# Substitution series in a minibinder against a Bacillota poly A polymerase head domain-containing protein

The target is a poly A polymerase head domain-containing protein from Bacillota, possibly a single domain of it.

Target sequence: MELSVFTDLATLFHKNGFRLYLIGGTSRDYLLNLPIDDFDMVTDATPANMETFLHDADYRFAHYGNVKLRFNNHKIDITTLRQESGYKDYRHPQSIQFVSAIEQDYARRDFTINALYIDSDMKIYDFADGLAHLKEKRIVMIGEPYLRIQEDPLRILRALRFHMRLGFDIDEPLKQAIIHNIDMLAYITPAKVNAEINKMLHIDEEQTKHLLNSFGIQEAY

Starting minibinder sequence: MSRRRDSSMTTAAELVEALGLRSVDELLDFLVDVHDNPPTDDPNTVDLGAIADALIAAGRYKPRRR

Modelled complex:
């Protein structure tokens, strides 16, 4: 486990007046003692801030707050803390606002177990009971599952993928929200749907087919 | 844990061993207990570094070999 990638970057960010946190699957897998190959991180530095001290990074996605780099053969995604707004029923967000506090960032994330922030001093910040749900081996949506799926129906496939990857149970309210909103996958481009399904296939091809069949999901890959 | 660059983050496996636990599941139980009864005034925060430092000072944790 190559944690020095994170701690070295965190030192660089701190030196420039900013904070850096592990997030998403990286923080989750750290706490589960699972292998970490790629790093997901968040920061209060905007992409414009990062350009002044993080020169060898890829800024093509900076308007989403995302900056990509490679360090010691690891892929690193650094995202500026942000809020999303402008949702319409069954639509993706229309706008993104950069924010400076992790308390303002977690609500846009999908699942509680993927919203654990960890800094280089090993402080864990948990606003959504993610630690409890990790202990319970449960996949729990942040916010109201019915509405969150309507905002982004790809969250259906992400819930199934994490169920397969971790062996965690999808909690009952989320399962019901998936069942009631399954037809909304038709609003997502085939390319995005297939990208998630391909990640599931790489975990276990037969389990993927069985699981998609049990939810009546039509594969287009 | 008080050191800057030479203090790598302690792994979950090292914490399991240092706390005298048997598994990551027991570590998660411990983390939940600390979160619910935080020793600090920082709500929603668990300070693993302070816990690790206290265990080292008490002689209950041996850092991984260099």
């Amino acid at each position: 486990m190559e944690l020095s990638v994170f701690t070295d970057l965190a030192t660089l960010f701190h030196k420039n007046g900013f904070r850096l946190y592990l997030i998403g699957g990286t923080s989750r897998d750290y706490l589960l003692n699972l292998p970490i190959d790629d790093f997901d991180m968040v920061t209060d530095a905007t992409p414009a801030n990062m350009e002044t001290f993080l020169h060898d990074a890829d800024y093509r996605f900076a308007h989403y707050g995302n900056v990509k780099l490679r360090f010691n053969n690891h892929k690193i995604d650094i995202t500026t803390l942000r809020q999303e707004s402008g949702y319409k029923d069954y639509r993706h967000p229309q706008s993104i606002q950069f924010v400076s506090a992790i308390e303002q960032d977690y609500a846009r994330r999908d699942f509680t177990i993927n919203a654990l922030y960890i800094d280089s001093d090993m402080k864990i910040y948990d606003f959504a009971d993610g630690l409890a749900h990790l202990k319970e081996k449960r996949i729990v949506m942040i916010g109201e599952p019915y509405l969150r799926i309507q905002e982004d129906p790809l969250r259906i496939l992400r819930a199934l993928r994490f169920h397969m990857r971790l062996g965690f149970d999808i909690d009952e309210p989320l399962k019901q929200a998936i069942i009631h909103n399954i037809d909304m996958l038709a609003y997502i481009t085939p390319a995005k749907v297939n990208a998630e399904i391909n990640k599931m296939l790489h975990i276990d091809e037969e389990q993927t087919k069985h699981l998609l069949n049990s939810f009546g999901i039509q594969e287009a890959y | 844990m008080s050191r800057r660059r030479d203090s790598s983050m302690t792994t979950a496996a090292e914490l399991v061993e240092a706390l005298g636990l048997r598994s990551v599941d027991e570590l998660l139980d411990f983390l939940v207990d600390v979160h619910d009864n935080p020793p600090t005034d920082d709500p929603n925060t668990v300070d693993l570094g302070a816990i690790a430092d206290a265990l080292i000072a008490a002689g209950r944790y041996k850092p991984r070999r260099r």

All effects on binding are predictions obtained by evaluating computer-generated interfaces, so neither structures nor outcomes are measured.

## 1. D42E

With D42E in a binder loop, the modelled interface improves greatly over the starting design. D42 has no stable contact with the target, whereas E42 forms a salt bridge with target K123. Glutamate carries the same charge one methylene farther out, which probably brings it within reach of the lysine. Elsewhere, binder T11 gains a contact with target M1, and binder M9 loses one with target L3. This mutant becomes the baseline, the design on which further substitutions are made and judged.

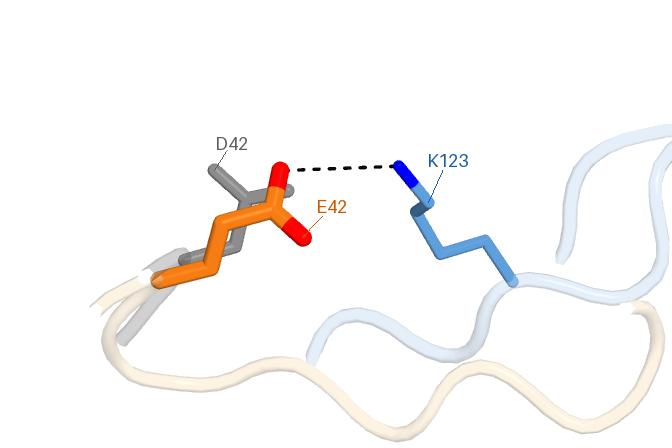
D42E beside target K123, with the old side chain in gray, the new one in orange and the target residue in blue. Only one of the repeated predictions is pictured each time, with dashes for its possible hydrogen bonds; the text follows the consensus of the predictions, so the two can differ.

## 2. L48Y

L48Y, in the binder's third helix, comes out far behind the baseline in the prediction. L48 rests against target M122 and I124 and shares a backbone hydrogen bond with M122. Tyrosine keeps these interactions and also reaches target Y30, so lost contacts do not explain the result. A rigid ring with a polar hydroxyl may fit this hydrophobic site less well than leucine.

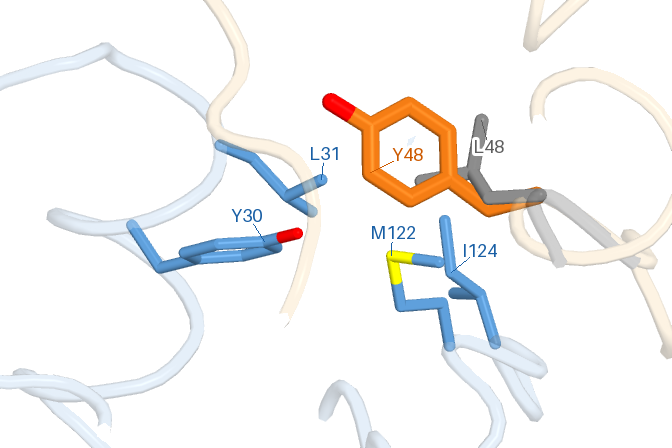
L48Y with target Y30, L31, M122 and I124.

## 3. L31F

The modelled interface deteriorates sharply with L31F in the binder's second helix. The leucine contacts target L131, and the phenylalanine touches target L31 and I124 as well, while binder T11 loses its contact with target M1. The ring may crowd the site and shift the binder slightly. Touching more residues does not necessarily mean fitting them better.

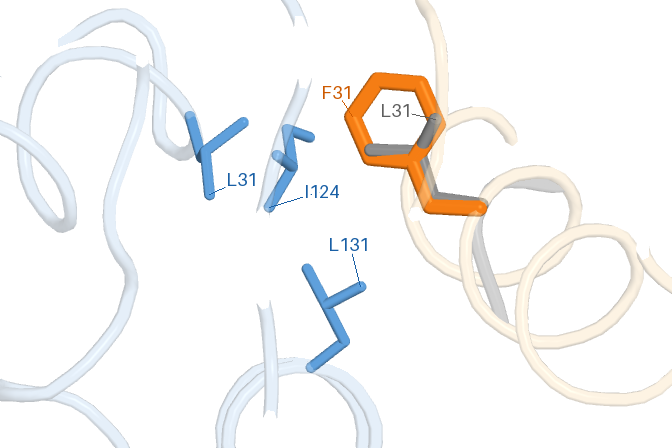
Binder substitution L31F with target L31, I124 and L131.

## 4. N44S

N44S, in the loop just before the binder's strand, falls behind in the prediction. Asparagine and serine both make a backbone hydrogen bond with target D126 and lie against target F127. The unchanged contacts leave the loss unexplained, although the smaller serine may cover less of the aromatic ring.

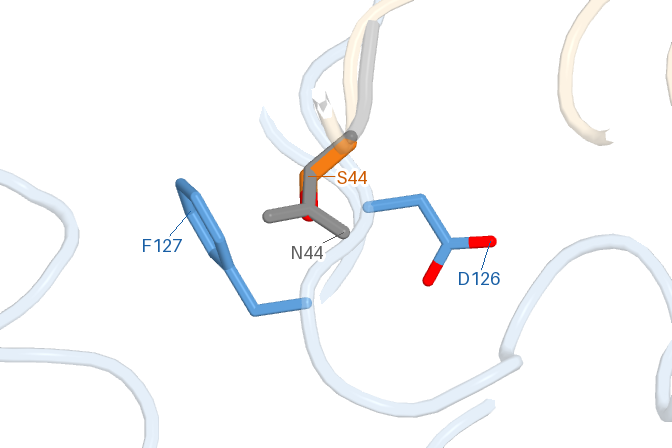
N44S with target D126 and F127.

## 5. T11L

On introducing T11L in the binder's N-terminal loop, the modelled interface deteriorates. T11 touches target M1, whereas L11 lies against target M122 and hydrogen bonds through its backbone to target Y30. Binder T10 gains packing against Y30, but binder M9 loses target F6, T7 and Y30. The loop appears to rearrange around the leucine, and displacing M9 from its largely hydrophobic site may cost more than the new contacts return.

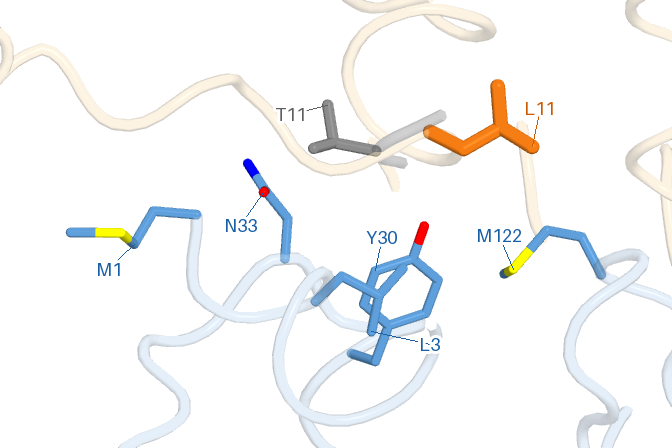
T11L with target M1, L3, Y30, N33 and M122.

## 6. L28Y

The L28Y mutant, altered in the second helix, trails the baseline by a wide margin in the prediction. L28 sits against L134 and K135 on a target helix. The mutant cannot be placed reliably on the target, so its contacts are unknown. One plausible reading is that tyrosine is too bulky for the space between the two helices.

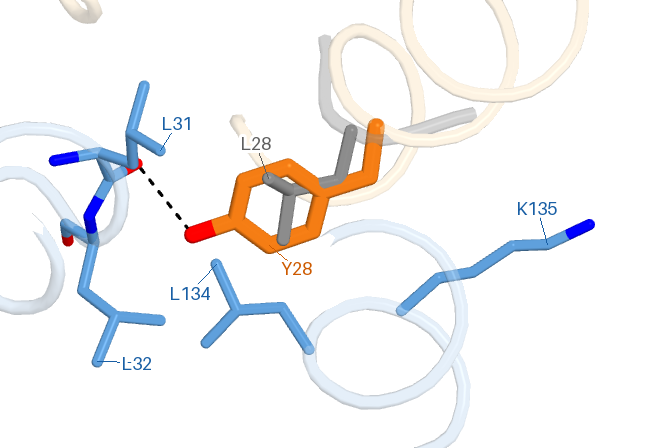
L28Y with target L31, L32, L134 and K135.

## 7. T10P

T10P, in the N-terminal loop, comes out ahead in the prediction. Like threonine, proline contacts target M122 and makes a backbone hydrogen bond to target Y30, so no new contact accounts for the gain. Proline restricts backbone rotation and may hold the loop in a shape suited to the target. The baseline is now T10P/D42E.

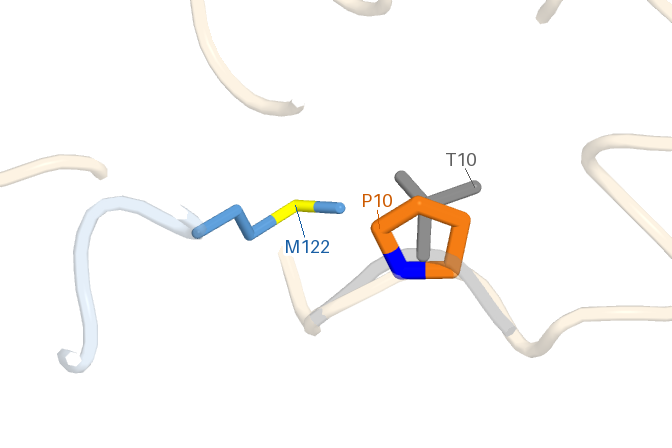
T10P with target M122.

## 8. D29E

D29E, in the second helix, leaves the modelled interface about level with the baseline. D29 both lies against target K135 and forms a salt bridge with it, while E29 keeps only the packing. This suggests that the salt bridge contributes little. The same lengthening that helps at binder position 42 brings no benefit where aspartate already reaches its partner, and D29 is retained.

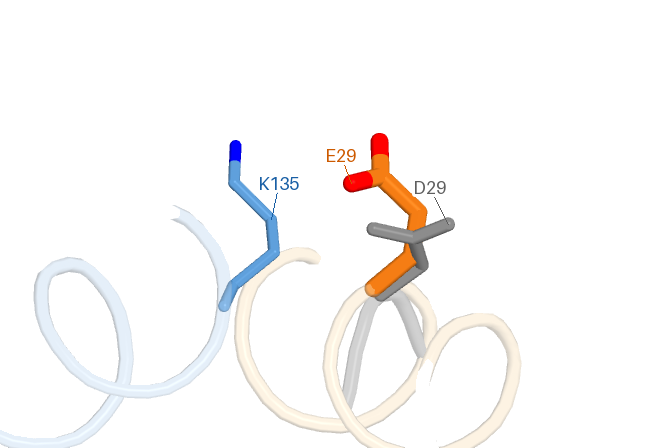
D29E with target K135.

## 9. L48F

With L48F, the modelled interface deteriorates markedly. F48 preserves the packing and backbone hydrogen bond with target M122 but loses leucine's contact with target I124. Binder V46 also stops packing against I124, while binder L31 comes into contact with it. Since phenylalanine and tyrosine both fare poorly here, the size and shape of the ring are a likelier cause than the tyrosine hydroxyl.

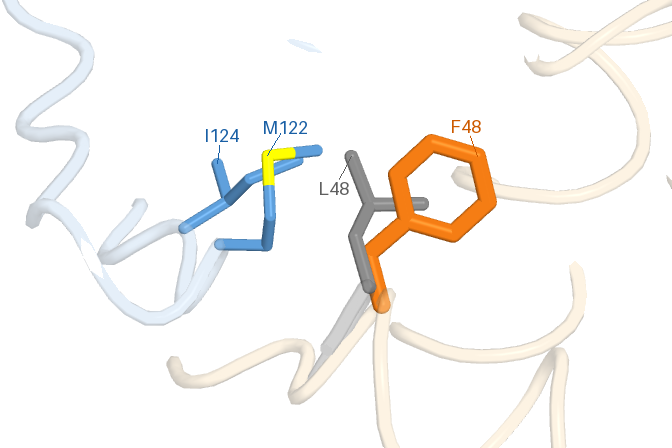
L48F with target M122 and I124.

## 10. V46W

The prediction puts V46W, in the binder's strand, far behind the baseline. V46 pairs with target I124 through a backbone hydrogen bond and also packs against it. W46 keeps the bond but lies against target L131 instead. Hydrogen bonds disappear on both sides, from binder H35 to the backbone of target D126 and between the backbones of binder G49 and target M122. The large indole probably pries apart a pairing that the compact, strand-favoring valine allows.

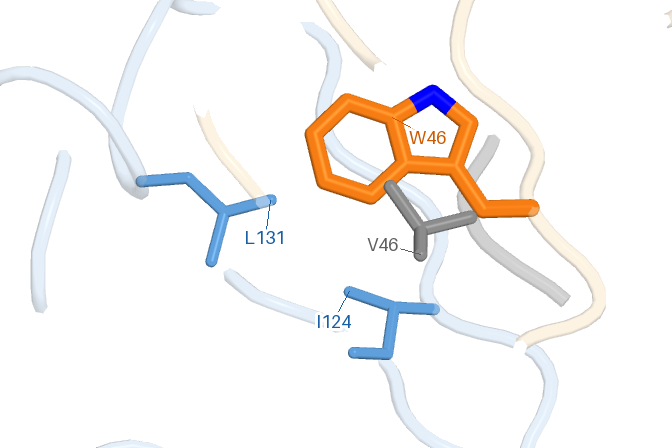
V46W with target I124 and L131.

## 11. R5H

R5H, near the binder's N terminus, makes no appreciable difference to the prediction. R5 only grazes target S120 and D121, and H5 has no persistent contact. The arginine seems to contribute little in this baseline, and the substitution is not carried forward.

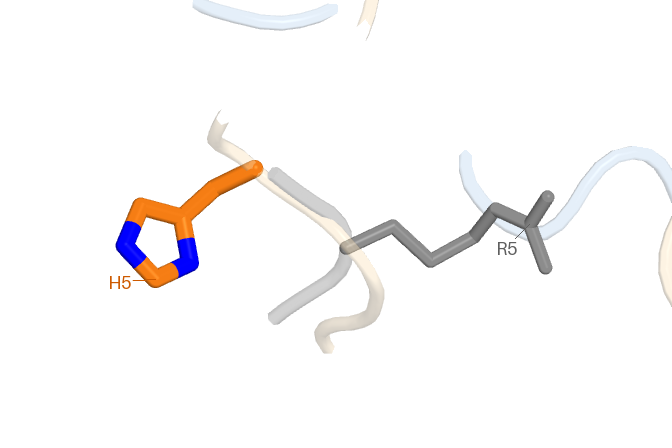
R5H, with the old binder superimposed on the new pose and no target residue near enough to draw.

## 12. D47W

The modelled interface deteriorates severely when the strand carries D47W. D47 lies against target K123, the lysine that binder E42 also engages. Modelling gives no dependable arrangement for the mutant complex, so any explanation is tentative. Tryptophan removes a negative charge beside the lysine and adds bulk where the strands meet, and either could be responsible.

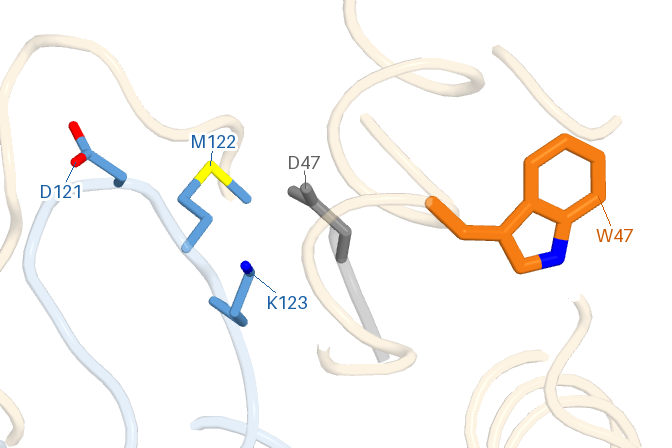
D47W, with the mutant superimposed on the earlier design's pose, beside target D121, M122 and K123.

## 13. G49F

G49F, in the third helix, finishes far behind in the prediction. G49 makes a backbone hydrogen bond with target M122. F49 touches target D121 and M122 but lacks that bond. Having no side chain probably lets glycine bring the two backbones close together, and the ring's new contacts do not appear to compensate.

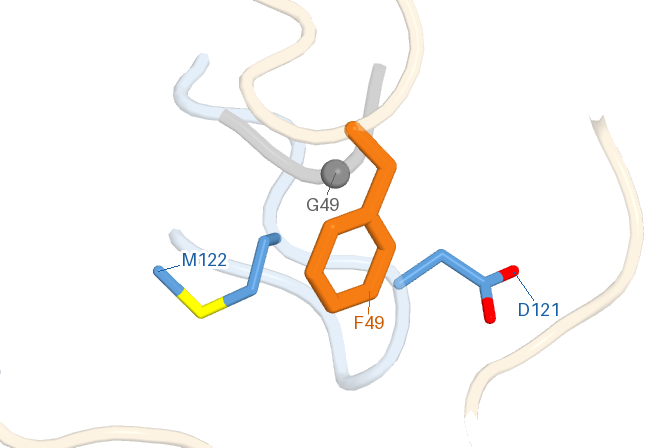
G49F with target D121 and M122.

## 14. R4N

The prediction is essentially unchanged by R4N in the N-terminal loop. R4 touches target T11, whereas N4 has no lasting contact with the target. This peripheral interaction appears dispensable, but removing it brings no gain, and the baseline keeps R4.

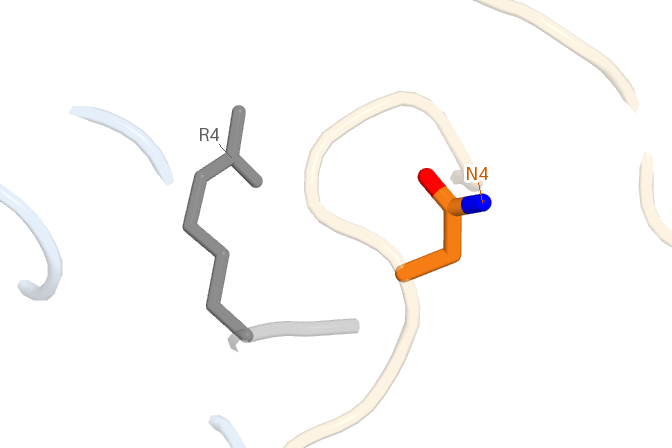
R4N, with the old binder superimposed on the new pose and no target residue within drawing distance.

## 15. S7Y

The modelled interface improves with S7Y, also in the N-terminal loop. S7 has no consistent partner, while Y7 lies against target M122. Binder R5 also gains a contact with M122 and a hydrogen bond to the backbone of target D121. Aromatic rings pack favorably against methionine, and this loop presumably has room for one. The gain may come from the ring, the settling of R5 or both. The baseline becomes S7Y/T10P/D42E.

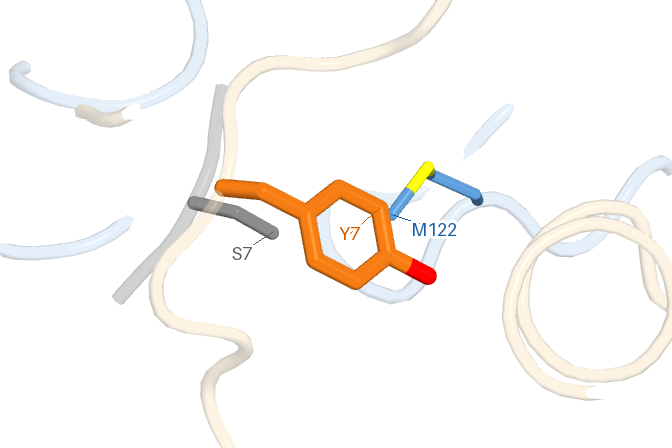
S7Y with target M122.

## 16. N44H

N44H comes out about even with the baseline in the prediction. Histidine preserves the backbone hydrogen bond with target D126 and the contact with target F127. Together with N44S, this suggests that a medium-sized side chain with a planar end suits F127 better than a very short one. N44 is retained.

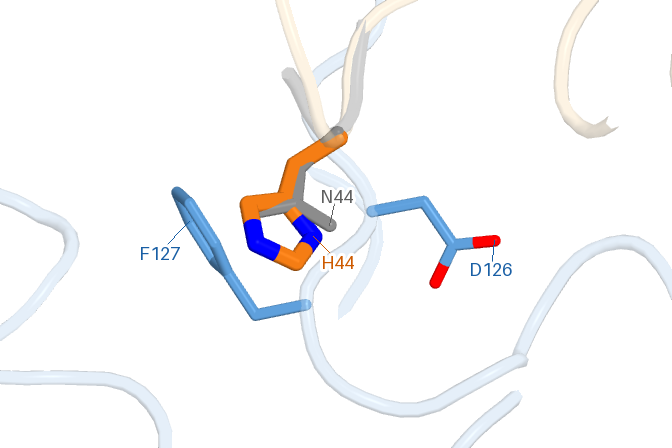
N44H with target D126 and F127.

## 17. P10L

With P10L, the modelled interface neither improves nor deteriorates appreciably. L10 keeps the backbone hydrogen bond to target Y30 and the contact with target M122. Binder R5 exchanges its hydrogen bond to target D121 and its M122 contact for a salt bridge with D121, and binder L31 gains contacts with target I124 and L131. Because leucine does about as well as proline, rigidity is unlikely to be the whole advantage over threonine. A nonpolar side chain beside M122 is an explanation that fits all three residues. The baseline keeps P10.

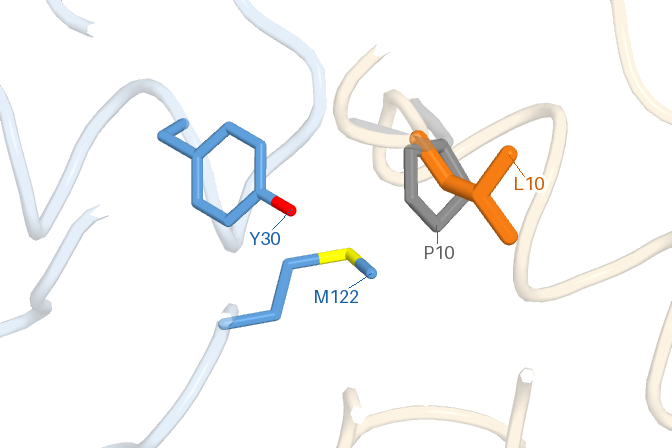
P10L with target Y30 and M122.

## 18. A12S

A12S, in the binder's first helix, roughly ties with the baseline in the prediction. Serine keeps alanine's contact with target N33 and adds hydrogen bonds to the backbone of target Y30 and L31, while binder T11 gains a contact with target M1. The new bonds may only repay the cost of removing water from the polar groups involved. The substitution is not carried forward.

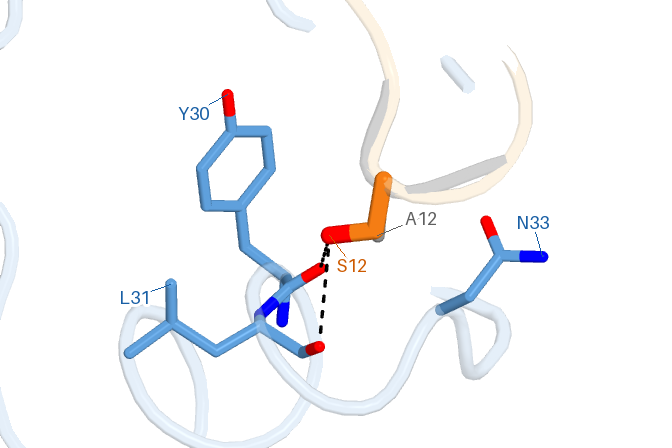
A12S with target Y30, L31 and N33.

## Final design and what the predictions favor

The best design of the series is S7Y/T10P/D42E. It comes out far ahead of the starting design in the prediction, and its interface is modelled with confidence.

Final sequence: MSRRRDYSMPTAAELVEALGLRSVDELLDFLVDVHDNPPTDEPNTVDLGAIADALIAAGRYKPRRR

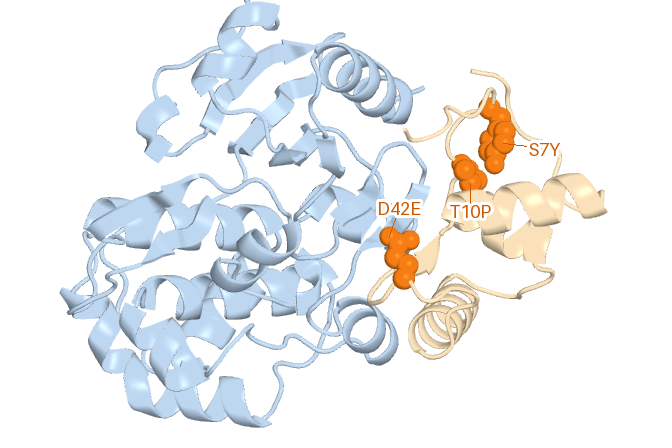
The final complex, with the target in pale blue, the binder in pale orange and the side chains of S7Y/T10P/D42E as orange spheres.

The predictions favor a binder that pairs closely with the target strand around M122 to Y125. Binder N44 and V46 form backbone hydrogen bonds with target D126 and I124, respectively, and binder L48 and G49 do so with target M122. Among the residues compared, this binder segment does best with asparagine or histidine at 44, valine at 46, aspartate at 47, leucine at 48 and glycine at 49. Nearby, position 42 benefits from glutamate, an acid long enough to reach target K123.

In the binder's second helix, leucine is favored at 28, against target L134 and K135, and at 31, near target L131, while either acid serves at 29. In the N-terminal loop, the predictions favor tyrosine at 7 and proline or leucine at 10, both against target M122, with binder M9 left in place against target F6, T7 and Y30. The substitutions tested at binder positions 4, 5 and 12 matter little.

The main thing to avoid is aromatic bulk at binder positions 28, 31 and 46 to 49, where every such substitution carries a large predicted penalty. Serine at 44 and leucine at 11 are also disfavored, though less strongly. Added contacts appear to help only when they leave the strand pairing and the close hydrophobic fit intact.